Exploring a nanobody interface with a Prevotellaceae ABC transporter

The target is an ABC transporter from Prevotellaceae, and the sequence used here may represent just one domain. The site lies mainly near its C-terminus, where a helix leads through a short loop into a strand.

Target sequence: MLELNDVVVEGASKTVSMMAKEGEVTCLTGDSREVRSHLLLAMLGLSPVRSGFISIDGEPLNRQTVKTLRRMMAYVPEELVADGEVTVYEPPTVQEVFEWKENRDAAISNGLLEEEIRRTMAPRKKAQLLAVAVLRKRPILLVDQPHVLSADYLRQQARDGHIVIVSSDDEEILRVSDNVIEL

Starting binder, a 123-residue nanobody: QVQLVESGGGLVQAGGSLRLSCAASGRGSRFFARAWFRQAPGKEREFVAAVILQRLTIYADSVKGRFTISRDNAKNTVFLQMNSLKPEDTAVYYCAASLGSFSRNFLTQDFYWGQGTQVTVSS

Folding the sequences together gives this model.
């Protein structure tokens, strides 16, 4: 279970309290995409929490725990670049998201040949396949404004026992969500 | 303070119809979500239907195609039209409202709750 207790992040006008459980899809929605992205990055310990706290299975997310807790998470940013480069919407760069790079390398070792991704697939399919490969081995899935992952795919990940947290205004994603939080 | 008052419950034969109403009072604020939940004897409270973002309707699979949620914004009232009722629909029906979140599986977080209205469907 991932839990937010009165959390405020950069740009937020209000506090967020929520519980995201295994088997559930939780959707962050509302007008400020940047606030939603900051909140997802705060769950990874990559963006500051101005007040409140985040915990995972009762373990507080802080400087002592962040590296261990981040290994429980997979993160798919809005733009997962098809040519092997990752563009994080804002901030940080791919180099600052150490665990994201590790997830990408694990996806390649799980049967996706990098050469096949580059040569034989349209860029959209490459991005979709990479996103799927990144997500499948972590208990907590964080997805920012998905363009290549369907609502049915996200719901199936929850049915498979994952905690799924998605930032989206897509009505089909909203319909499959067990929890919806307006930011 | 928000107060929610349900009405329209009662006894109905299987295959019949019933319309529940939930009037909200106390605040003039826009609600993020208006929802119906139900609780049968010996069971946990379960989600039935909701309107979120004042436009998106969501239904539990067990009531899809039979129940319709709607609203009258001028009266700050939501309705649940229940058609093709079954004995399994027998429960206390609760309306709920929230200011900034919605959950199918959370019974008490961020929801204001009504007192409930009994619906009994006889065979």

All structures and outcomes described here are computed from predicted interfaces, and none is measured. Residues are numbered sequentially along each chain, without an antibody numbering scheme.

In the starting model, the binder's CDR2 meets the helix, with Arg55 forming a salt bridge to target Glu171. In CDR3, binder Gly100, Phe102 and Arg104 form backbone hydrogen bonds with target Glu182, Val180 and Asp178, respectively. Each binder mutant is made from, and compared with, the working design, meaning the best one so far.

Q: Does p.Leu56Tyr with p.Asp110Arg strengthen binding to the target?

A: No, predicted binding gets much weaker. Binder Leu56 rests against target Glu171, Leu174 and Arg175, whereas tyrosine misses Arg175. The binder also loses its Arg55 salt bridge, the Thr57 backbone hydrogen bond to target Arg175, and Phe102 packing against target Val180. The larger ring may unsettle CDR2, although the charge reversal at binder position 110, which has no lasting target contact, could contribute.

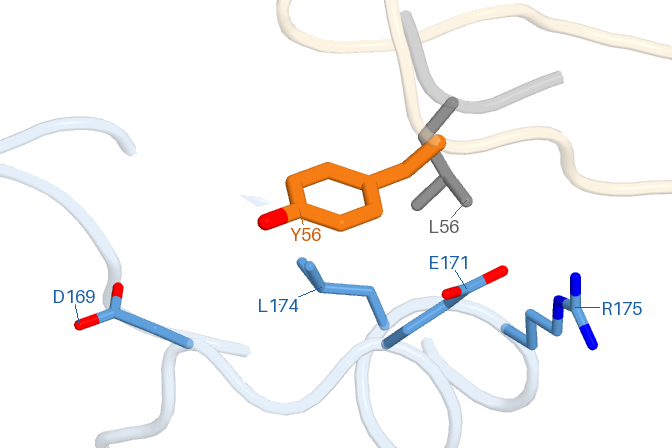
The p.Leu56Tyr site, with the old side chain gray, the new one orange, and target Asp169, Glu171, Leu174 and Arg175 blue. Throughout, dashed lines are the polar contacts of just the one model drawn; the text goes by what most predictions agree on, which may be fewer bonds.

Q: What is the binding outcome of p.Leu56Met with p.Arg104Asn?

A: Severely impaired binding is predicted. Binder Arg104 ordinarily lies against target Asp178 and hydrogen-bonds to the backbone of target Arg175 and Ser177. Asparagine may be too short to do the same. However, the mutant cannot be placed reliably, so the contacts of both new side chains are unknown.

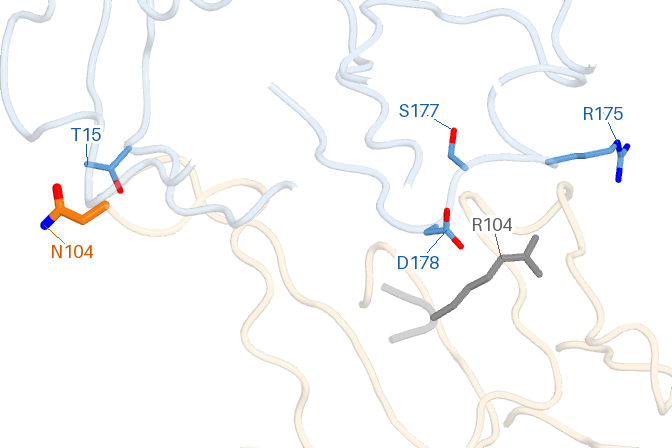
The p.Arg104Asn mutation overlaid on the working design's pose, near target Arg175, Ser177 and Asp178.

Q: How should the mutant carrying p.Leu56Phe and p.Phe106Tyr rank against the working design?

A: Below it in predicted binding. Like tyrosine, phenylalanine at binder position 56 keeps target Glu171 and Leu174 but loses Arg175, and the binder's Arg55 salt bridge again disappears. So does the hydrogen bond from binder Asn105 to target Glu24. Binder position 106 has no stable contact either way. The repetition suggests that rings fit poorly against this helix.

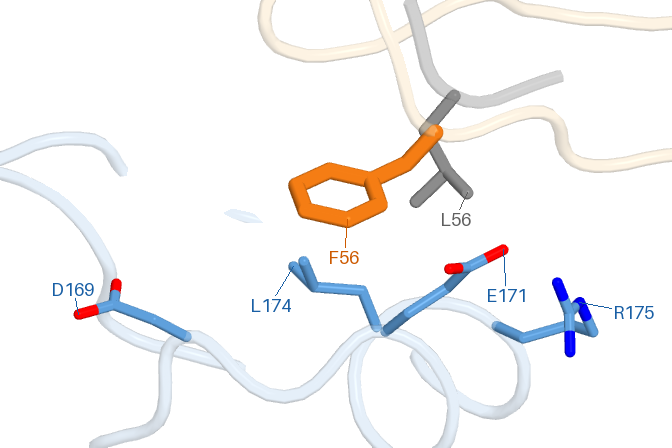
The p.Leu56Phe mutation beside target Glu171, Leu174 and Arg175.

Q: Does p.Ile52Tyr with p.Leu56Trp render the binder less effective?

A: Yes, it is predicted to bind far less effectively. Binder Ile52 normally touches target Val180 while Leu56 meets the helix. Large aromatics at both positions may crowd the interface, but there is no trustworthy pose to confirm this.

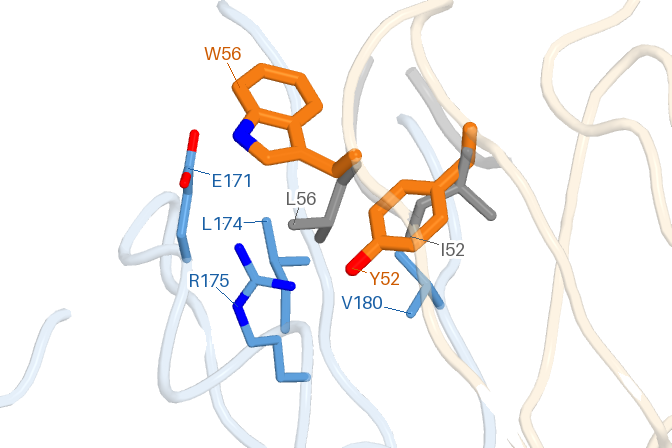
The p.Ile52Tyr and p.Leu56Trp mutations overlaid on the working design's pose, with target Glu171, Leu174, Arg175 and Val180.

Q: What do p.Gly100Tyr and p.Ser101Thr do to affinity?

A: They sharply reduce predicted affinity. Binder position 100 retains its backbone bond to target Glu182, and position 101 still sits against target Ile181. Only the bond from binder Asn105 to target Glu24 goes, which hardly explains so large a drop. Glycine may allow a loop shape that other residues strain to adopt.

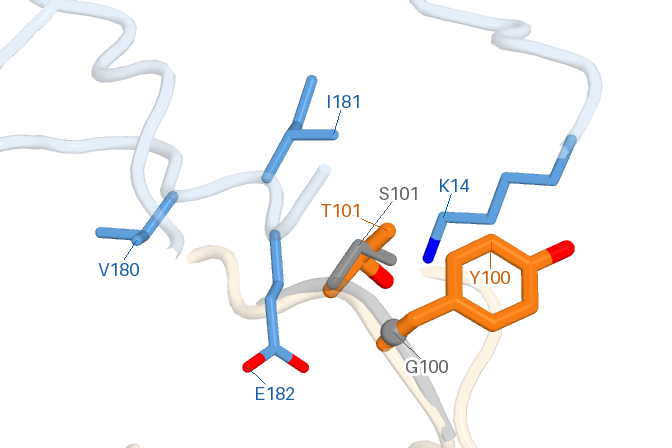
The p.Gly100Tyr and p.Ser101Thr mutations with target Lys14, Val180, Ile181 and Glu182.

Q: Does p.Arg55Lys with p.Gly100Phe strengthen binding?

A: No, modelled binding is much weaker. Lysine keeps the positive charge but only grazes target Glu171, suggesting that the salt bridge depends on arginine's reach and broad charged tip. Binder Phe100 preserves the backbone bond to target Glu182, though losing glycine may carry its own cost.

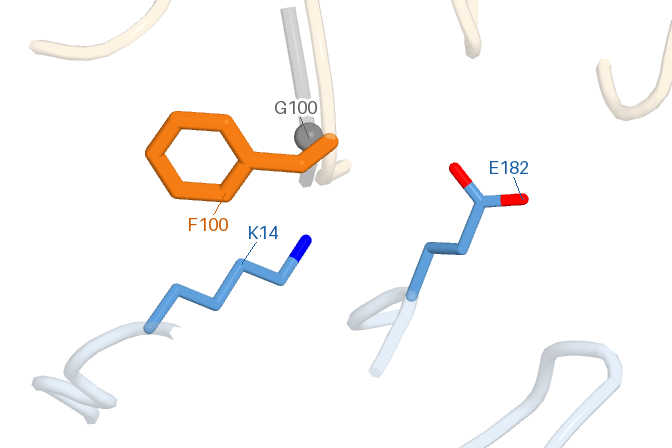
The p.Gly100Phe mutation near target Lys14 and Glu182.

Q: How would you characterise the outcome of p.Ser103Ile with p.Arg104Leu?

A: Binding is predicted to be impaired. Binder Ser103 normally hydrogen-bonds to target Asn179, while Arg104 holds the preceding target loop. Neither new side chain can form hydrogen bonds, which may be why the nanobody adopts a different pose. There, binder Ile103 meets target Val66, and binder Leu104 finds no consistent partner.

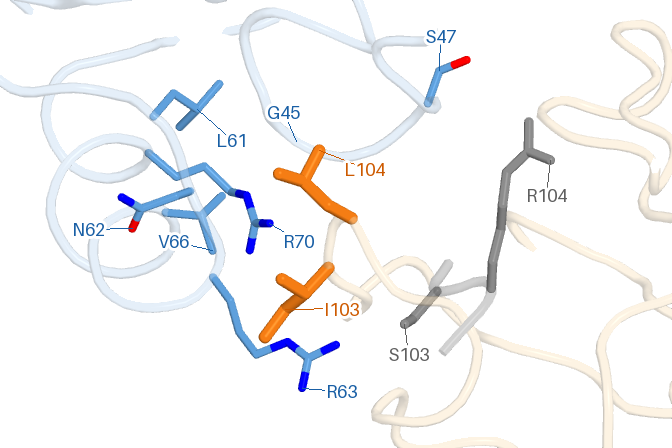
The p.Ser103Ile and p.Arg104Leu mutations, with the old binder overlaid on the new pose near target Leu61, Arg63, Val66 and Arg70.

Q: Where does the mutant with p.Arg34Met and p.Leu56Val rank?

A: Above the working design in predicted binding, so both mutations are carried forward. Binder Val56 keeps contact with target Glu171 and Leu174, though not Arg175, and its compact shape may suit the helix. Binder position 34 has no persistent contact before or after. The contacts do not explain the gain, since binder Thr57 and Asn105 lose their hydrogen bonds and Phe102 loses its packing.

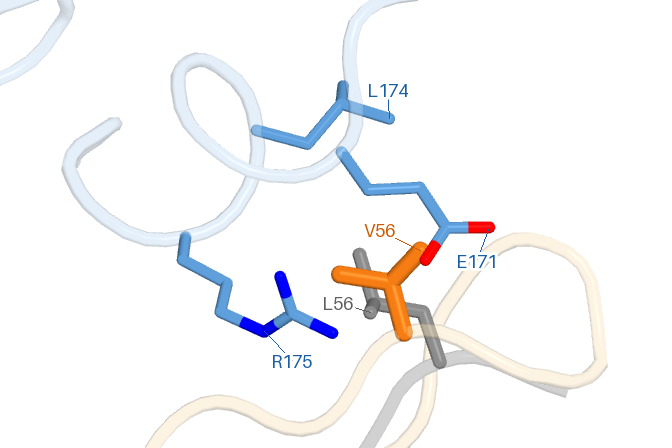
The p.Leu56Val mutation beside target Glu171, Leu174 and Arg175.

Q: Does p.Ile58Met with p.Thr108Ile make the binder less effective?

A: No, it is predicted to be about equally effective, and neither mutation is kept. Binder Ile58 only brushes target Leu174 and Arg175, whereas methionine settles against Arg175, and the binder's Thr57 backbone bond returns. Meanwhile, binder position 108 trades packing against target Met19 for glancing contact with Met19 and Asn179. These effects may cancel.

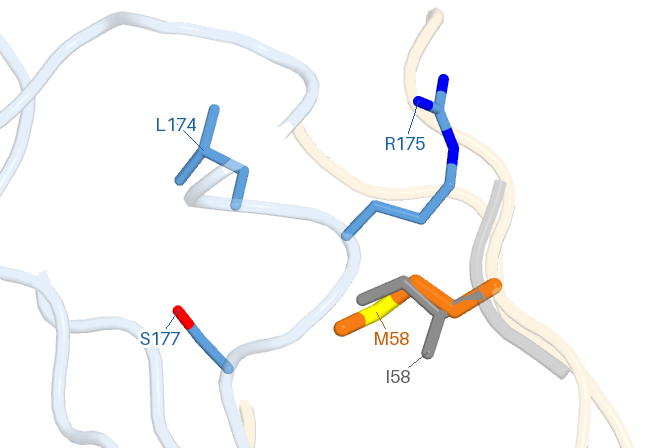
The p.Ile58Met mutation near target Leu174, Arg175 and Ser177.

Q: Excuse the basic question, but what do p.Arg30Asn and p.Leu99Phe do to affinity?

A: They raise predicted affinity, and both join the working design. Binder Arg30 and Leu99 each skim target Glu182, and neither replacement maintains a target contact. With no new interaction to explain the gain, an indirect effect on the binder's loops is one possibility.

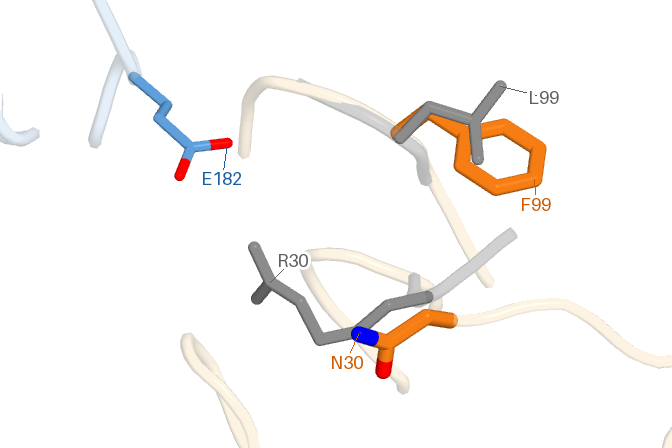
The p.Arg30Asn and p.Leu99Phe mutations with target Glu182.

Q: Does p.Gly100Ala with p.Ser103Tyr strengthen binding?

A: No, binding is expected to be far weaker. Binder Gly100 and Ser103 normally hydrogen-bond to target Glu182 and Asn179, respectively, but the mutant has no dependable placement. Added bulk at either position may keep CDR3 from lying along the target strand.

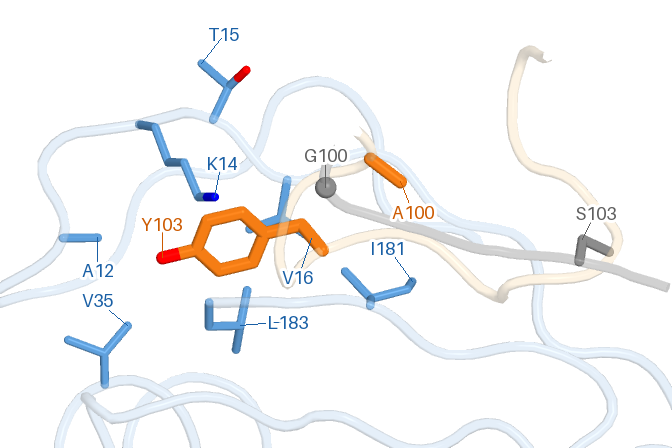
The p.Gly100Ala and p.Ser103Tyr mutations overlaid on the working design's pose, near target Lys14, Val16, Ile181 and Leu183.

Q: What is the binding outcome of p.Ser103Asp with p.Thr108Asn?

A: Computed binding is greatly impaired. Binder Asp103 touches target Asn179 without serine's hydrogen bond, and binder Asn108 retains only a faint contact with target Met19. Binder Arg104 loses its bond to the backbone of target Ser177, although binder Asn105 regains target Glu24. Placing a negative charge near target Asp178 may add to the penalty.

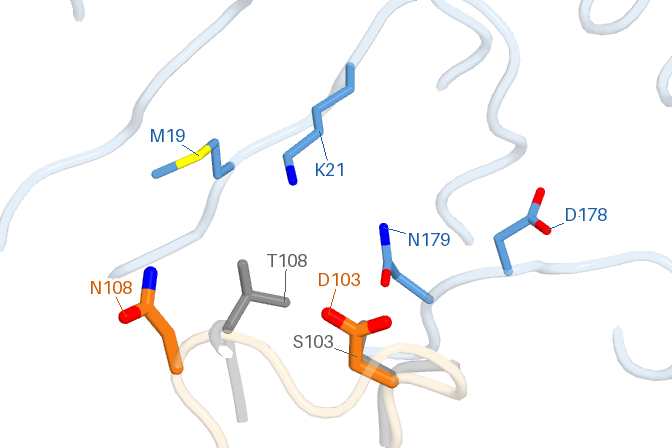
The p.Ser103Asp and p.Thr108Asn mutations with target Met19, Lys21, Asp178 and Asn179.

Q: How does the mutant with p.Ser103Thr and p.Arg104Gly rank?

A: Far below the working design in predicted binding. In that design, binder Arg104 forms a salt bridge with target Asp178 and bonds to the backbone of target Ser177. Glycine removes the side chain entirely, while threonine keeps a hydroxyl at binder position 103 but adds a methyl group. Losing arginine is a plausible cause, but the pose is uncertain and the effects cannot be separated.

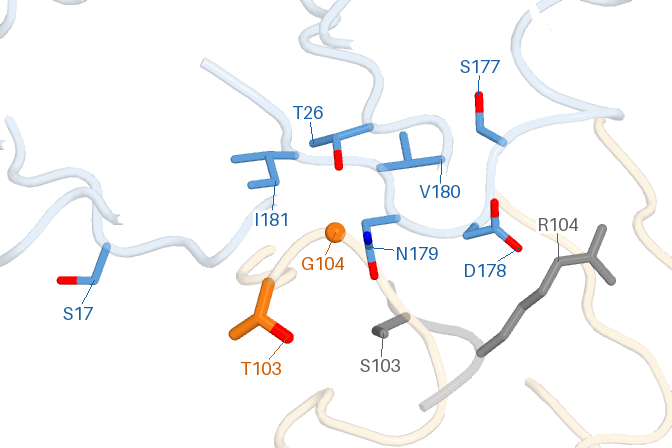
The p.Ser103Thr and p.Arg104Gly mutations overlaid on the working design's pose, near target Ser177, Asp178, Asn179 and Ile181.

Q: Does p.Phe106Ala with p.Phe111Tyr render the binder less effective?

A: No, it is predicted to bind more effectively, and both mutations are kept. Neither position holds a target contact before or after. Elsewhere, binder Phe102 again nestles against target Val180, while binder Arg104 gives up its salt bridge to target Asp178. CDR3 may be settling differently, though the contacts leave the reason open.

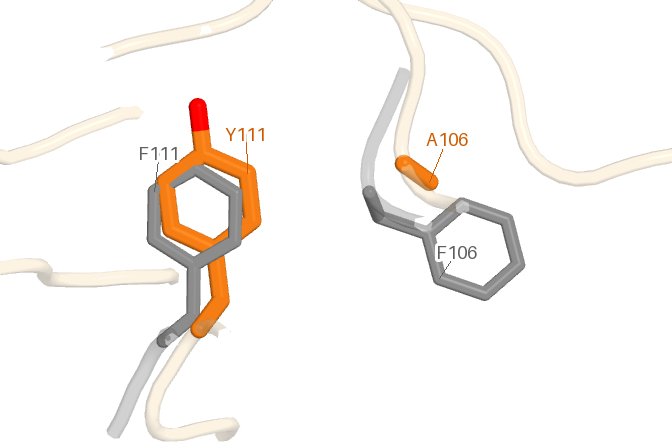
The p.Phe106Ala and p.Phe111Tyr mutations, with no target residue close enough to draw.

Q: What do p.Arg55Tyr and p.Ser103Leu do to affinity?

A: They greatly reduce predicted affinity. The salt bridge to target Glu171 and the hydrogen bond to target Asn179 both become simple packing contacts. Binder Val56 and Arg104 lose their hold on target Arg175, as does binder Ser101 on target Ile181. New contacts with target Asp178 and Glu24 apparently cannot compensate.

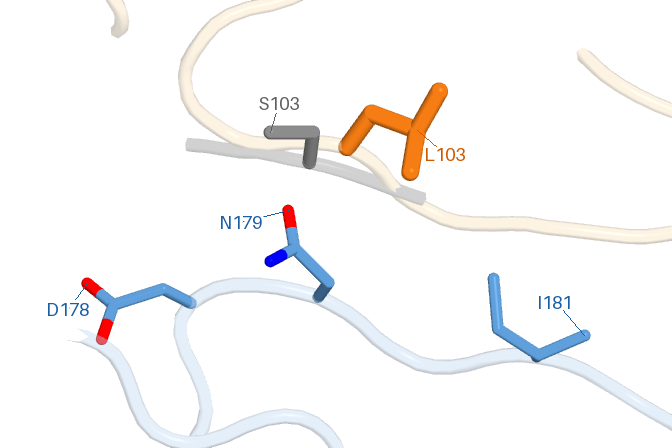
The p.Ser103Leu mutation beside target Asp178, Asn179 and Ile181.

The best design overall carries p.Arg30Asn, p.Arg34Met, p.Leu56Val, p.Leu99Phe, p.Phe106Ala and p.Phe111Tyr. Its predicted binding is far better than the starting nanobody's, and its interface is modelled with confidence.

Final sequence: QVQLVESGGGLVQAGGSLRLSCAASGRGSNFFAMAWFRQAPGKEREFVAAVILQRVTIYADSVKGRFTISRDNAKNTVFLQMNSLKPEDTAVYYCAASFGSFSRNALTQDYYWGQGTQVTVSS

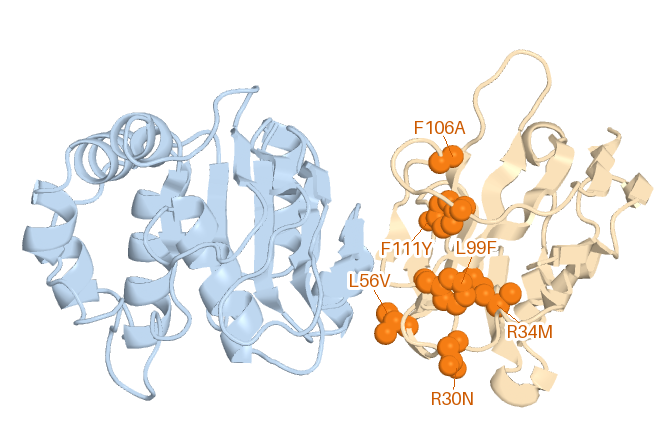
The whole final complex, with the target pale blue, the binder pale orange and side chains that differ from the start as orange spheres.

Against this target, the predictions favor a CDR3 that pairs backbone to backbone with target Glu182, Val180 and Asp178. That goes with glycine at binder position 100, a small serine at 103 bonding to target Asn179, and a long arginine at 104 reaching the backbone of target Arg175 and Ser177. Hydrophobic binder residues Phe32, Ile52 and Phe102 cover target Val180. At the helix, the predictions favor arginine at binder position 55 opposite target Glu171, and a compact valine at 56, which in the final model touches target Glu171, Leu174 and Arg175. Binder Thr57 and Ile58 also engage target Arg175, and framework Asp61 forms a salt bridge with target Arg155, though binder Lys64 puts a like charge nearby.

The predictions disfavor aromatics at binder position 56 and replacement of binder Arg55, Gly100, Ser103 or Arg104. Because every mutation comes paired with another, these preferences remain inferences. Most retained mutations lie outside direct contact, so the favored approach is to preserve the central polar interactions and vary the residues around them.